# Shaping a nanobody against a DUF982 protein

An arginine projects from a helix of the target, a DUF982 domain-containing protein from Phyllobacteriaceae, offering a positive charge and several hydrogen-bond donors beside a hydrophobic patch. All structures here were modelled, and every binding outcome is a prediction drawn from them.

Target: MNRGYFSPPVTVALLIDRVGVYRNVLSAEEAARLLVGYWPKKGRAKRFAAMRACLEVGEGRADAKVARAAFIAAVHEAEIYVKD

Starting nanobody, numbered sequentially rather than by an antibody scheme: DVQLVESGGGLVNPGGSLRLSCAASGRTSSIGVMGWFRQAPGKEREFVVAILTKGGTSDAVSLEGRFTISRDNAKNTVYLQINSLRPEDTAVYYCASLTPGGTSGSTEEDYVDYWGQGTLVTVSS

Predicted complex (target, then binder):
């Protein structure tokens, strides 16, 4: 039932007009929304790999842990701060 | 088999607006992301914007405030609204889609499973 939920969630710090805003990313679906939407110009290669992984979780083709790892890699590539 | 058909390209004055459409047909239930790339003369094709085909009630996303993507799932269609057009926006705009289980690689384009034929946008100088 909770396919796509991240355990634990991934907390990212986004910069909007130079103001840090934290987002708790609870699932592959939420990660995909961030990946397709507002994303820094840097770090584009792993962005698409993470999109693919999130889609595969939504279709039952991959474990949420795979999408979580791919999302974190994309976040690091884009130089987005990850709060552990 | 998915087919993507773009429309809405044309000649426009600087400062004008244009709306591009991309209609998907065939096995559209497998599509997870639809979006747009563009290729200006003499340049590599570049990613513009994308939207999820499922989830959320409003998925319009602005790029630099001039590009907005939206969807009509009943028609399997996404739209790209381009405002405040500039000569550097002149390009062929391609619709693209990603599916689960599709191809992967080292570039953004390697993840695109289906491409449209492209629609030309020309912004007069």
């Amino acid at each position: 039932m909770n396919r796509g939920y991240f355990s634990p969630p991934v907390t990212v710090a986004l910069l909007i007009d130079r103001v840090g805003v934290y987002r708790n990313v609870l699932s592959a679906e939420e990660a995909a929304r961030l990946l397709v939407g507002y994303w820094p110009k840097k770090g584009r290669a792993k962005r698409f790999a993470a999109m693919r992984a999130c889609l595969e979780v939504g279709e039952g083709r991959a474990d949420a842990k795979v999408a979580r790892a791919a999302f974190i890699a994309a976040v690091h590539e884009a130089e987005i701060y990850v709060k552990d | 088999d998915v087919q993507l058909v773009e429309s809405g390209g044309g000649l426009v004055n600087p400062g004008g607006s244009l709306r591009l459409s991309c209609a998907a047909s065939g096995r559209t239930s497998s599509i997870g992301v639809m979006g747009w790339f563009r290729q200006a003369p003499g340049k590599e094709r570049e990613f513009v914007v994308a939207i999820l085909t499922k989830g959320g009630t409003s998925d319009a996303v602005s790029l630099e405030g001039r590009f907005t993507i939206s969807r009509d799932n009943a028609k399997n269609t996404v739209y790209l609204q381009i405002n405040s057009l500039r000569p550097e926006d002149t390009a062929v705009y391609y619709c693209a889609s990603l599916t689960p289980g599709g191809t992967s690689g080292s570039t953004e384009e390697d993840y695109v499973d289906y491409w449209g034929q492209g629609t030309l946008v020309t912004v007069s100088s």

That arginine, target Arg52, formed a salt bridge with binder Asp113 and backbone hydrogen bonds with Thr99, Gly102, Thr103 and Tyr111 of the binder's CDR3 loop. Nearby, binder framework residues Phe37 and Phe47 lay against target Phe48. Each variant was built on the template, meaning the best design so far.

## 1. G32Q and Y111F

Once G32Q and Y111F were made, the predicted interaction was undermined. Binder Gln32 leaned on target Leu55, but the pose shifted, and binder Phe111 kept target Phe48 while losing Ala49 and Arg52. Neither substitution was retained.

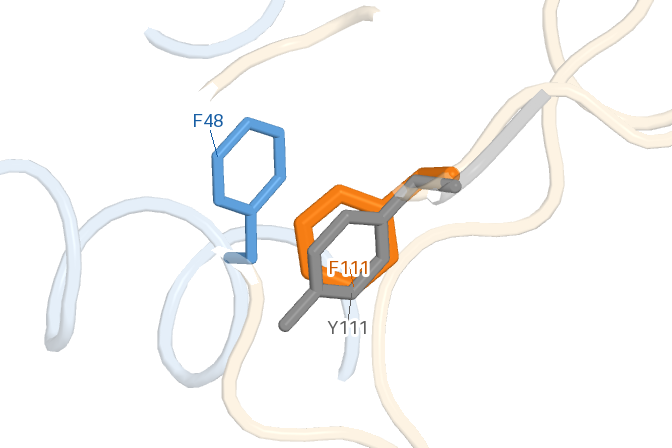
Y111F near target Phe48, with the old binder laid onto the new pose (old side chain gray, new orange, target blue). These views use one predicted model apiece and draw its polar contacts as dashes; a bond that most other predictions lack is treated as absent in the text.

## 2. G56S and Y111M

Against the template, G56S with Y111M was predicted to bind more weakly and was dropped. Binder Ser56 gained hydrogen bonds to target Glu29, but in a shifted pose binder positions 102, 103 and 111 lost theirs to target Arg52, probably the greater cost.

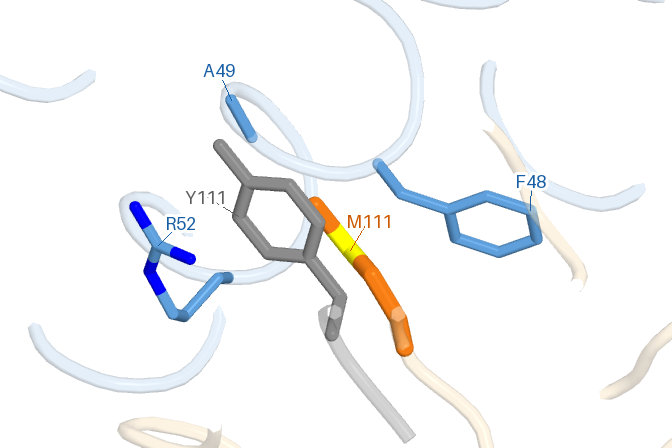
Y111M beside target Phe48, Ala49 and Arg52.

## 3. T53V and G102P

Introducing T53V and G102P gave looser predicted binding, so the template stood. Binder position 53 made no steady contact either way. Proline, which restricts the backbone and lacks an amide hydrogen, rested on target Arg52 without glycine's hydrogen bond. The pose moved, and binder Thr99 also lost its bond to that arginine.

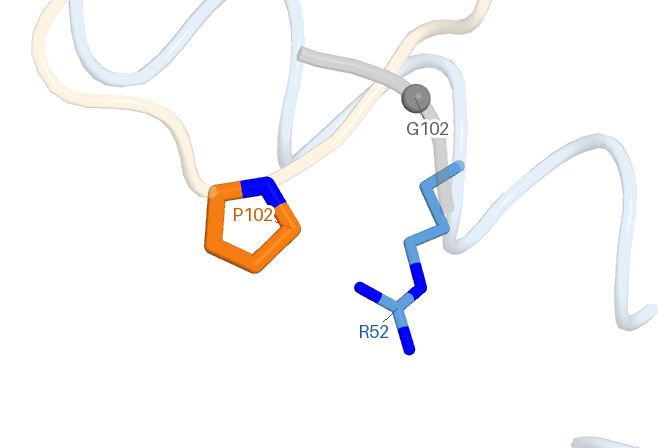
G102P near target Arg52, with the old binder laid onto the new pose.

## 4. S104I and Y111S

In the S104I and Y111S variant, predicted binding was greatly diminished, and both were discarded. Binder Ile104 reached target Ala49, while binder Ser111 kept target Phe48 and the backbone bond to Arg52. Losing the tyrosine ring's packing on target Ala49 and Arg52 plausibly did the damage.

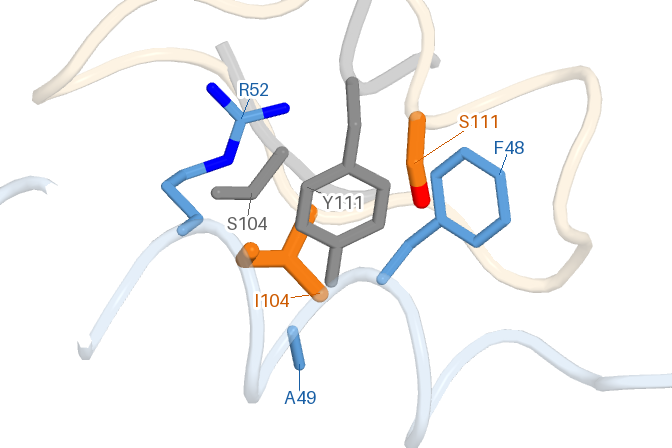
Y111S and S104I beside target Phe48, Ala49 and Arg52.

## 5. V33I and L52F

Introduced into the template, V33I and L52F produced a predicted gain in binding. In CDR1, binder Ile33 traded target Val36 for Met51 and kept Leu55. In CDR2, binder Phe52 left target Arg33 and spanned Ala32, Val36, Met51 and Leu55. The larger side chains probably filled this hydrophobic patch better, and the pair was carried forward.

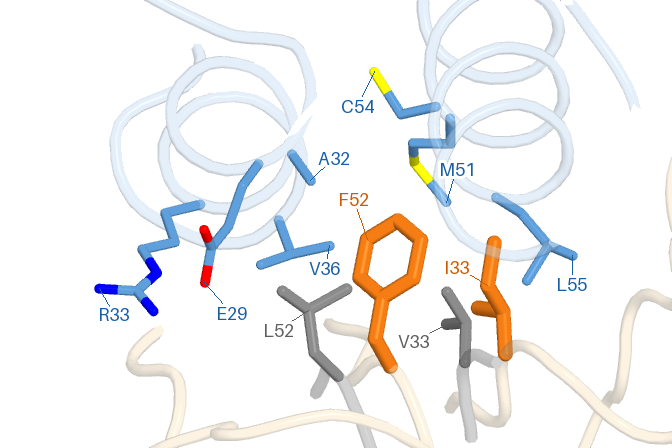
L52F and V33I among target Ala32, Val36, Met51 and Leu55.

## 6. G55D and P100L

Once G55D and P100L were made, the modelled interaction was strengthened. Binder position 55 still only grazed target Met1. Binder Leu100 added target Glu56 and Glu59 to proline's contacts with Leu55 and Arg61. That broader packing may have helped, though neither substitution was tested alone. Both entered the template.

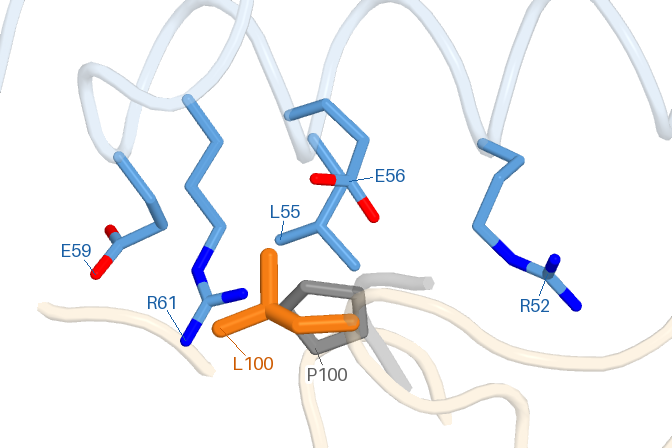
P100L beside target Leu55, Glu56, Glu59 and Arg61.

## 7. T57Y

Compared with the template, T57Y was predicted to bind more strongly and was kept. Binder Thr57 had touched only target Met1, whereas the longer tyrosine also covered Ala32. Neighbouring binder residues Gly56 and Ser58 gained hydrogen bonds to target Arg33, suggesting a better-seated CDR2.

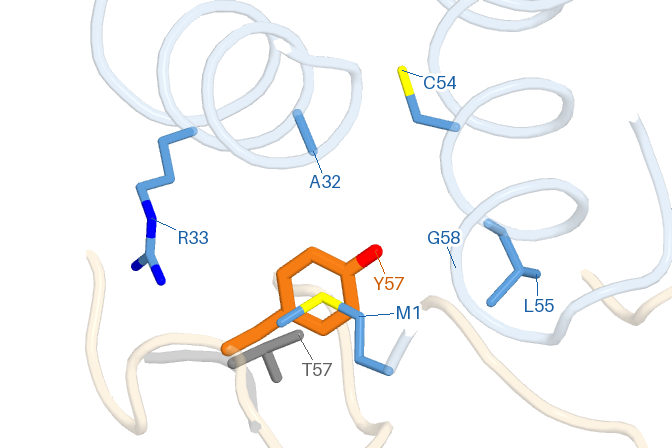
T57Y beside target Met1, Ala32 and Arg33.

## 8. G32L and T103P

With G32L and T103P introduced, computed binding became far looser, and neither was kept. Binder Leu32 pressed on target Leu55, which glycine had only brushed, while binder Leu100 lost that contact. Binder Pro103 retained the backbone bond to target Arg52, but binder Thr99 lost its own. Crowding or loop stiffening could have been responsible.

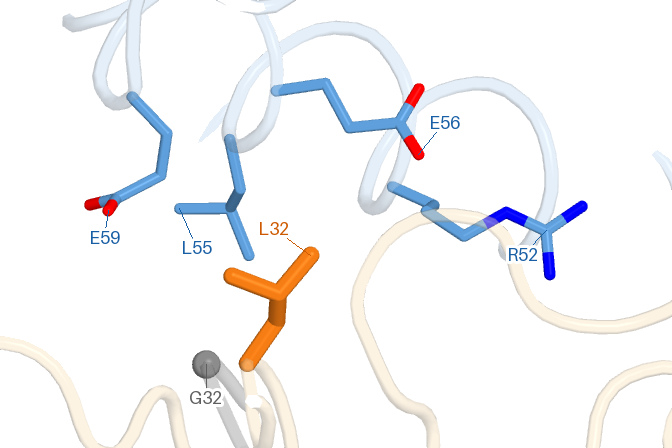
G32L near target Arg52, Leu55, Glu56 and Glu59.

## 9. A50N and T103H

The A50N and T103H variant showed diminished predicted binding and was set aside. Binder Asn50 reached target Met51, binder His103 kept the backbone bond to target Arg52, and binder Tyr111 lost target Ala45. A polar amide may have suited the hydrophobic patch poorly, but the contacts gave no clear explanation.

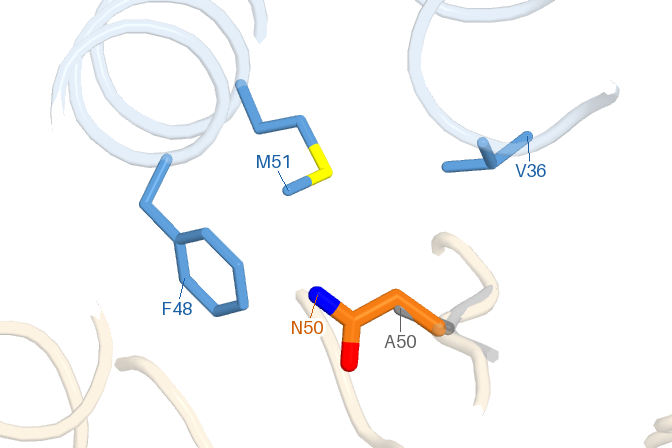
A50N beside target Val36, Phe48 and Met51.

## 10. I33A

Placed in the template, I33A produced a loss in predicted binding. Binder Ile33 had packed against target Met51 and Leu55, whereas alanine scarcely reached Leu55. This single substitution suggested that hydrophobic bulk mattered here, and isoleucine stayed.

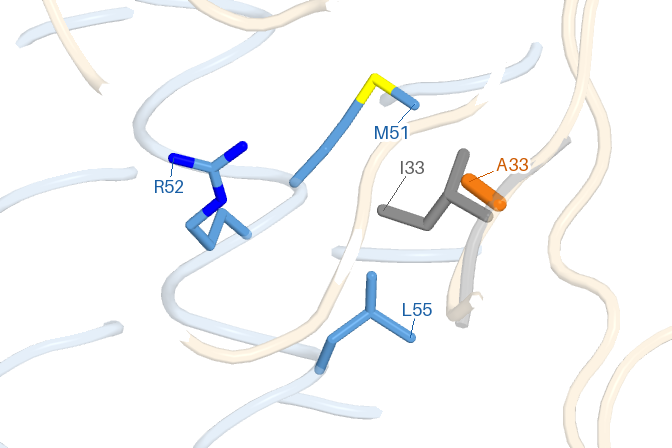
I33A beside target Met51, Arg52 and Leu55.

## 11. S58D

Once S58D was made, the predicted interaction stayed about the same. Binder Asp58 replaced serine's hydrogen bond to target Arg33 with a salt bridge, while binder Gly56 lost its backbone bond to that arginine. The changes may have cancelled, and the template kept serine.

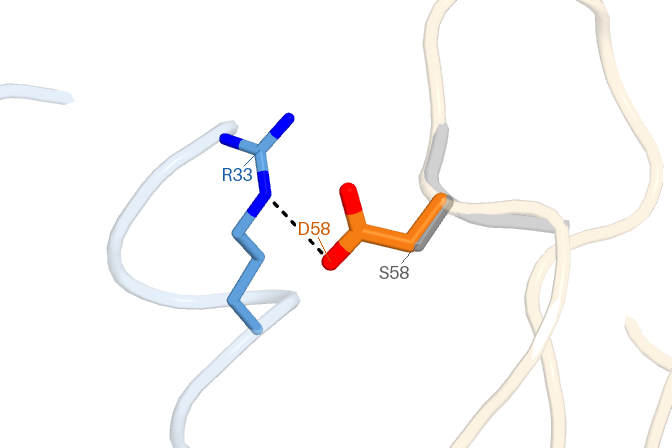
S58D beside target Arg33.

## 12. Y57I and L100F

Relative to the template, Y57I with L100F gave weaker modelled binding and was not adopted. Binder Ile57 kept target Met1 but lost Ala32, and binder Phe100 lost target Glu56. The bond from binder Ser58 to target Arg33 also disappeared. Both replacements were hydrophobic, so shape probably mattered too.

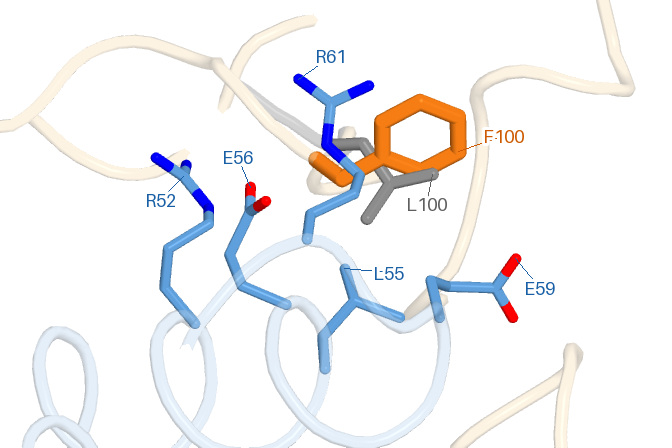
L100F beside target Leu55, Glu56, Glu59 and Arg61.

## 13. G32Y

Introducing G32Y led to far looser predicted binding, so glycine remained. Binder Tyr32 gained packing on target Leu55, but binder Phe37, Lys54 and Gly101 lost their respective contacts with target Phe48, Glu59 and Glu56. Bulk here seemed to disturb the wider interface, consistent with the glutamine and leucine variants.

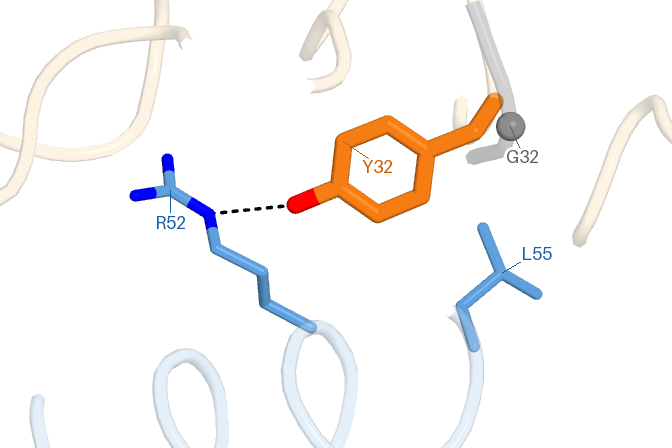
G32Y beside target Arg52 and Leu55.

## 14. F52L and Y111F

For the F52L and Y111F variant, expected binding was sharply diminished, leaving the template unchanged. Binder Leu52 lost target Met51, and binder Phe37 and Val61 lost target Phe48 and Val36, respectively. Binder Phe111 retained tyrosine's contacts. Poorer hydrophobic filling was plausible, although a cost from the missing hydroxyl could not be excluded.

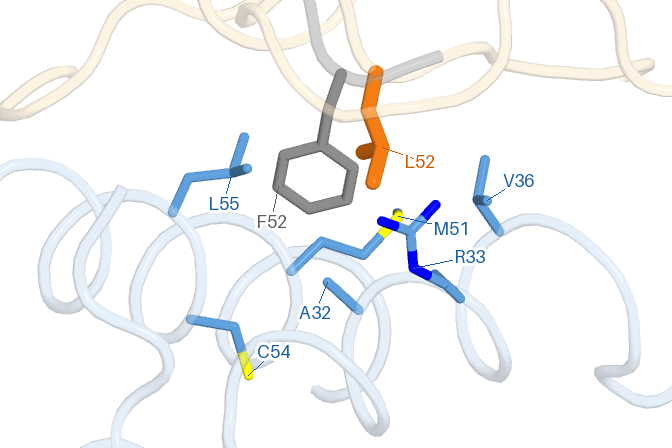
F52L among target Ala32, Val36, Met51 and Leu55.

## 15. D113Y

Introduced into the template, D113Y produced a large predicted loss in binding and was rejected. Binder Asp113 had formed a salt bridge with target Arg52, which neutral tyrosine cannot do. That was a likely cause, but the variant could not be placed reliably on the target, so its contacts remained unknown.

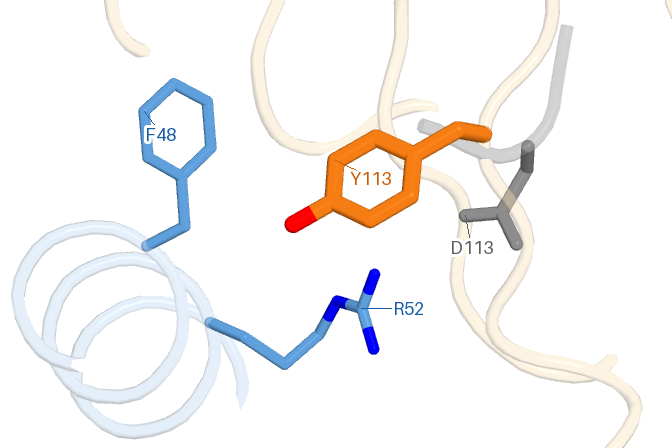
D113Y near target Phe48 and Arg52, with the variant laid onto the earlier design's pose.

## 16. F52D and K54R

Once F52D and K54R were made, the computed interaction was severely undermined, and neither was retained. Binder Arg54 added a salt bridge to target Glu59, but binder Asp52 held none of phenylalanine's contacts, and binder Ile33 lost target Leu55. The new charge pair apparently could not repay the lost hydrophobic packing.

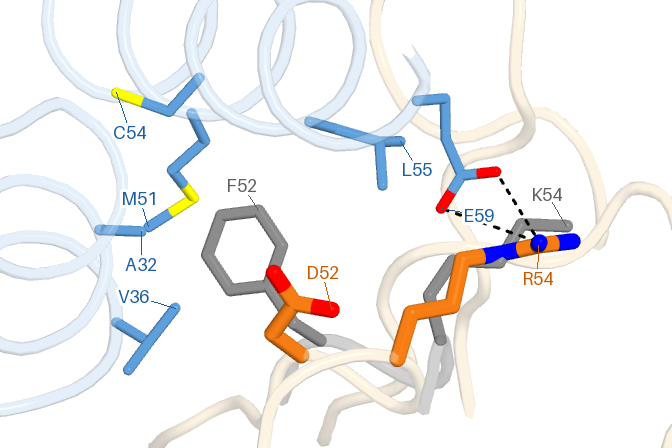
F52D and K54R near target Ala32, Val36, Met51, Leu55 and Glu59.

## What the target wants from a binder

The best design was variant 7, carrying V33I, L52F, G55D, T57Y and P100L. It was predicted to bind far better than the start, with a confidently modelled interface.

Final sequence: DVQLVESGGGLVNPGGSLRLSCAASGRTSSIGIMGWFRQAPGKEREFVVAIFTKDGYSDAVSLEGRFTISRDNAKNTVYLQINSLRPEDTAVYYCASLTLGGTSGSTEEDYVDYWGQGTLVTVSS

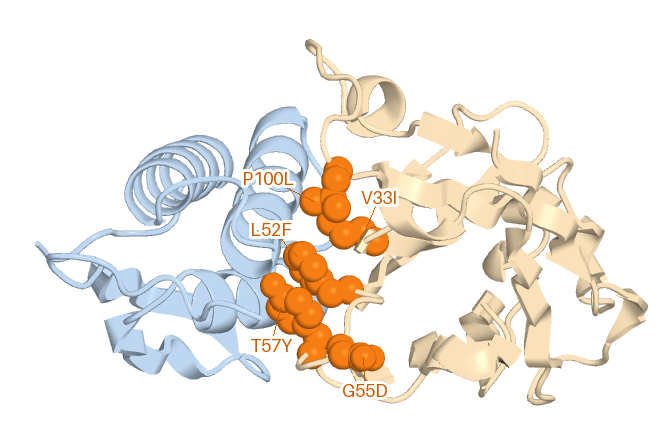
The final complex, with the target pale blue, the binder pale orange and side chains that differ from the start as orange spheres.

The predictions favored substantial hydrophobic side chains over target Ala32, Val36, Met51 and Leu55, supplied by binder Ile33 and Phe52 and flanked by binder Tyr57 and Leu100. Around target Arg52, they favored an acidic binder Asp113 and intact CDR3 backbone hydrogen bonds. The binder's aromatic Phe37, Phe47 and Tyr111 covered target Phe48.

They disfavored enlarging binder Gly32, shrinking Ile33 to alanine and exchanging Asp113 for tyrosine. Variants that replaced binder Phe52 or Tyr111, or put proline at binder position 102 or 103, also fared worse, though always alongside a second substitution. An added hydrogen bond or salt bridge brought no predicted gain in variants that gave up established bonds or core packing.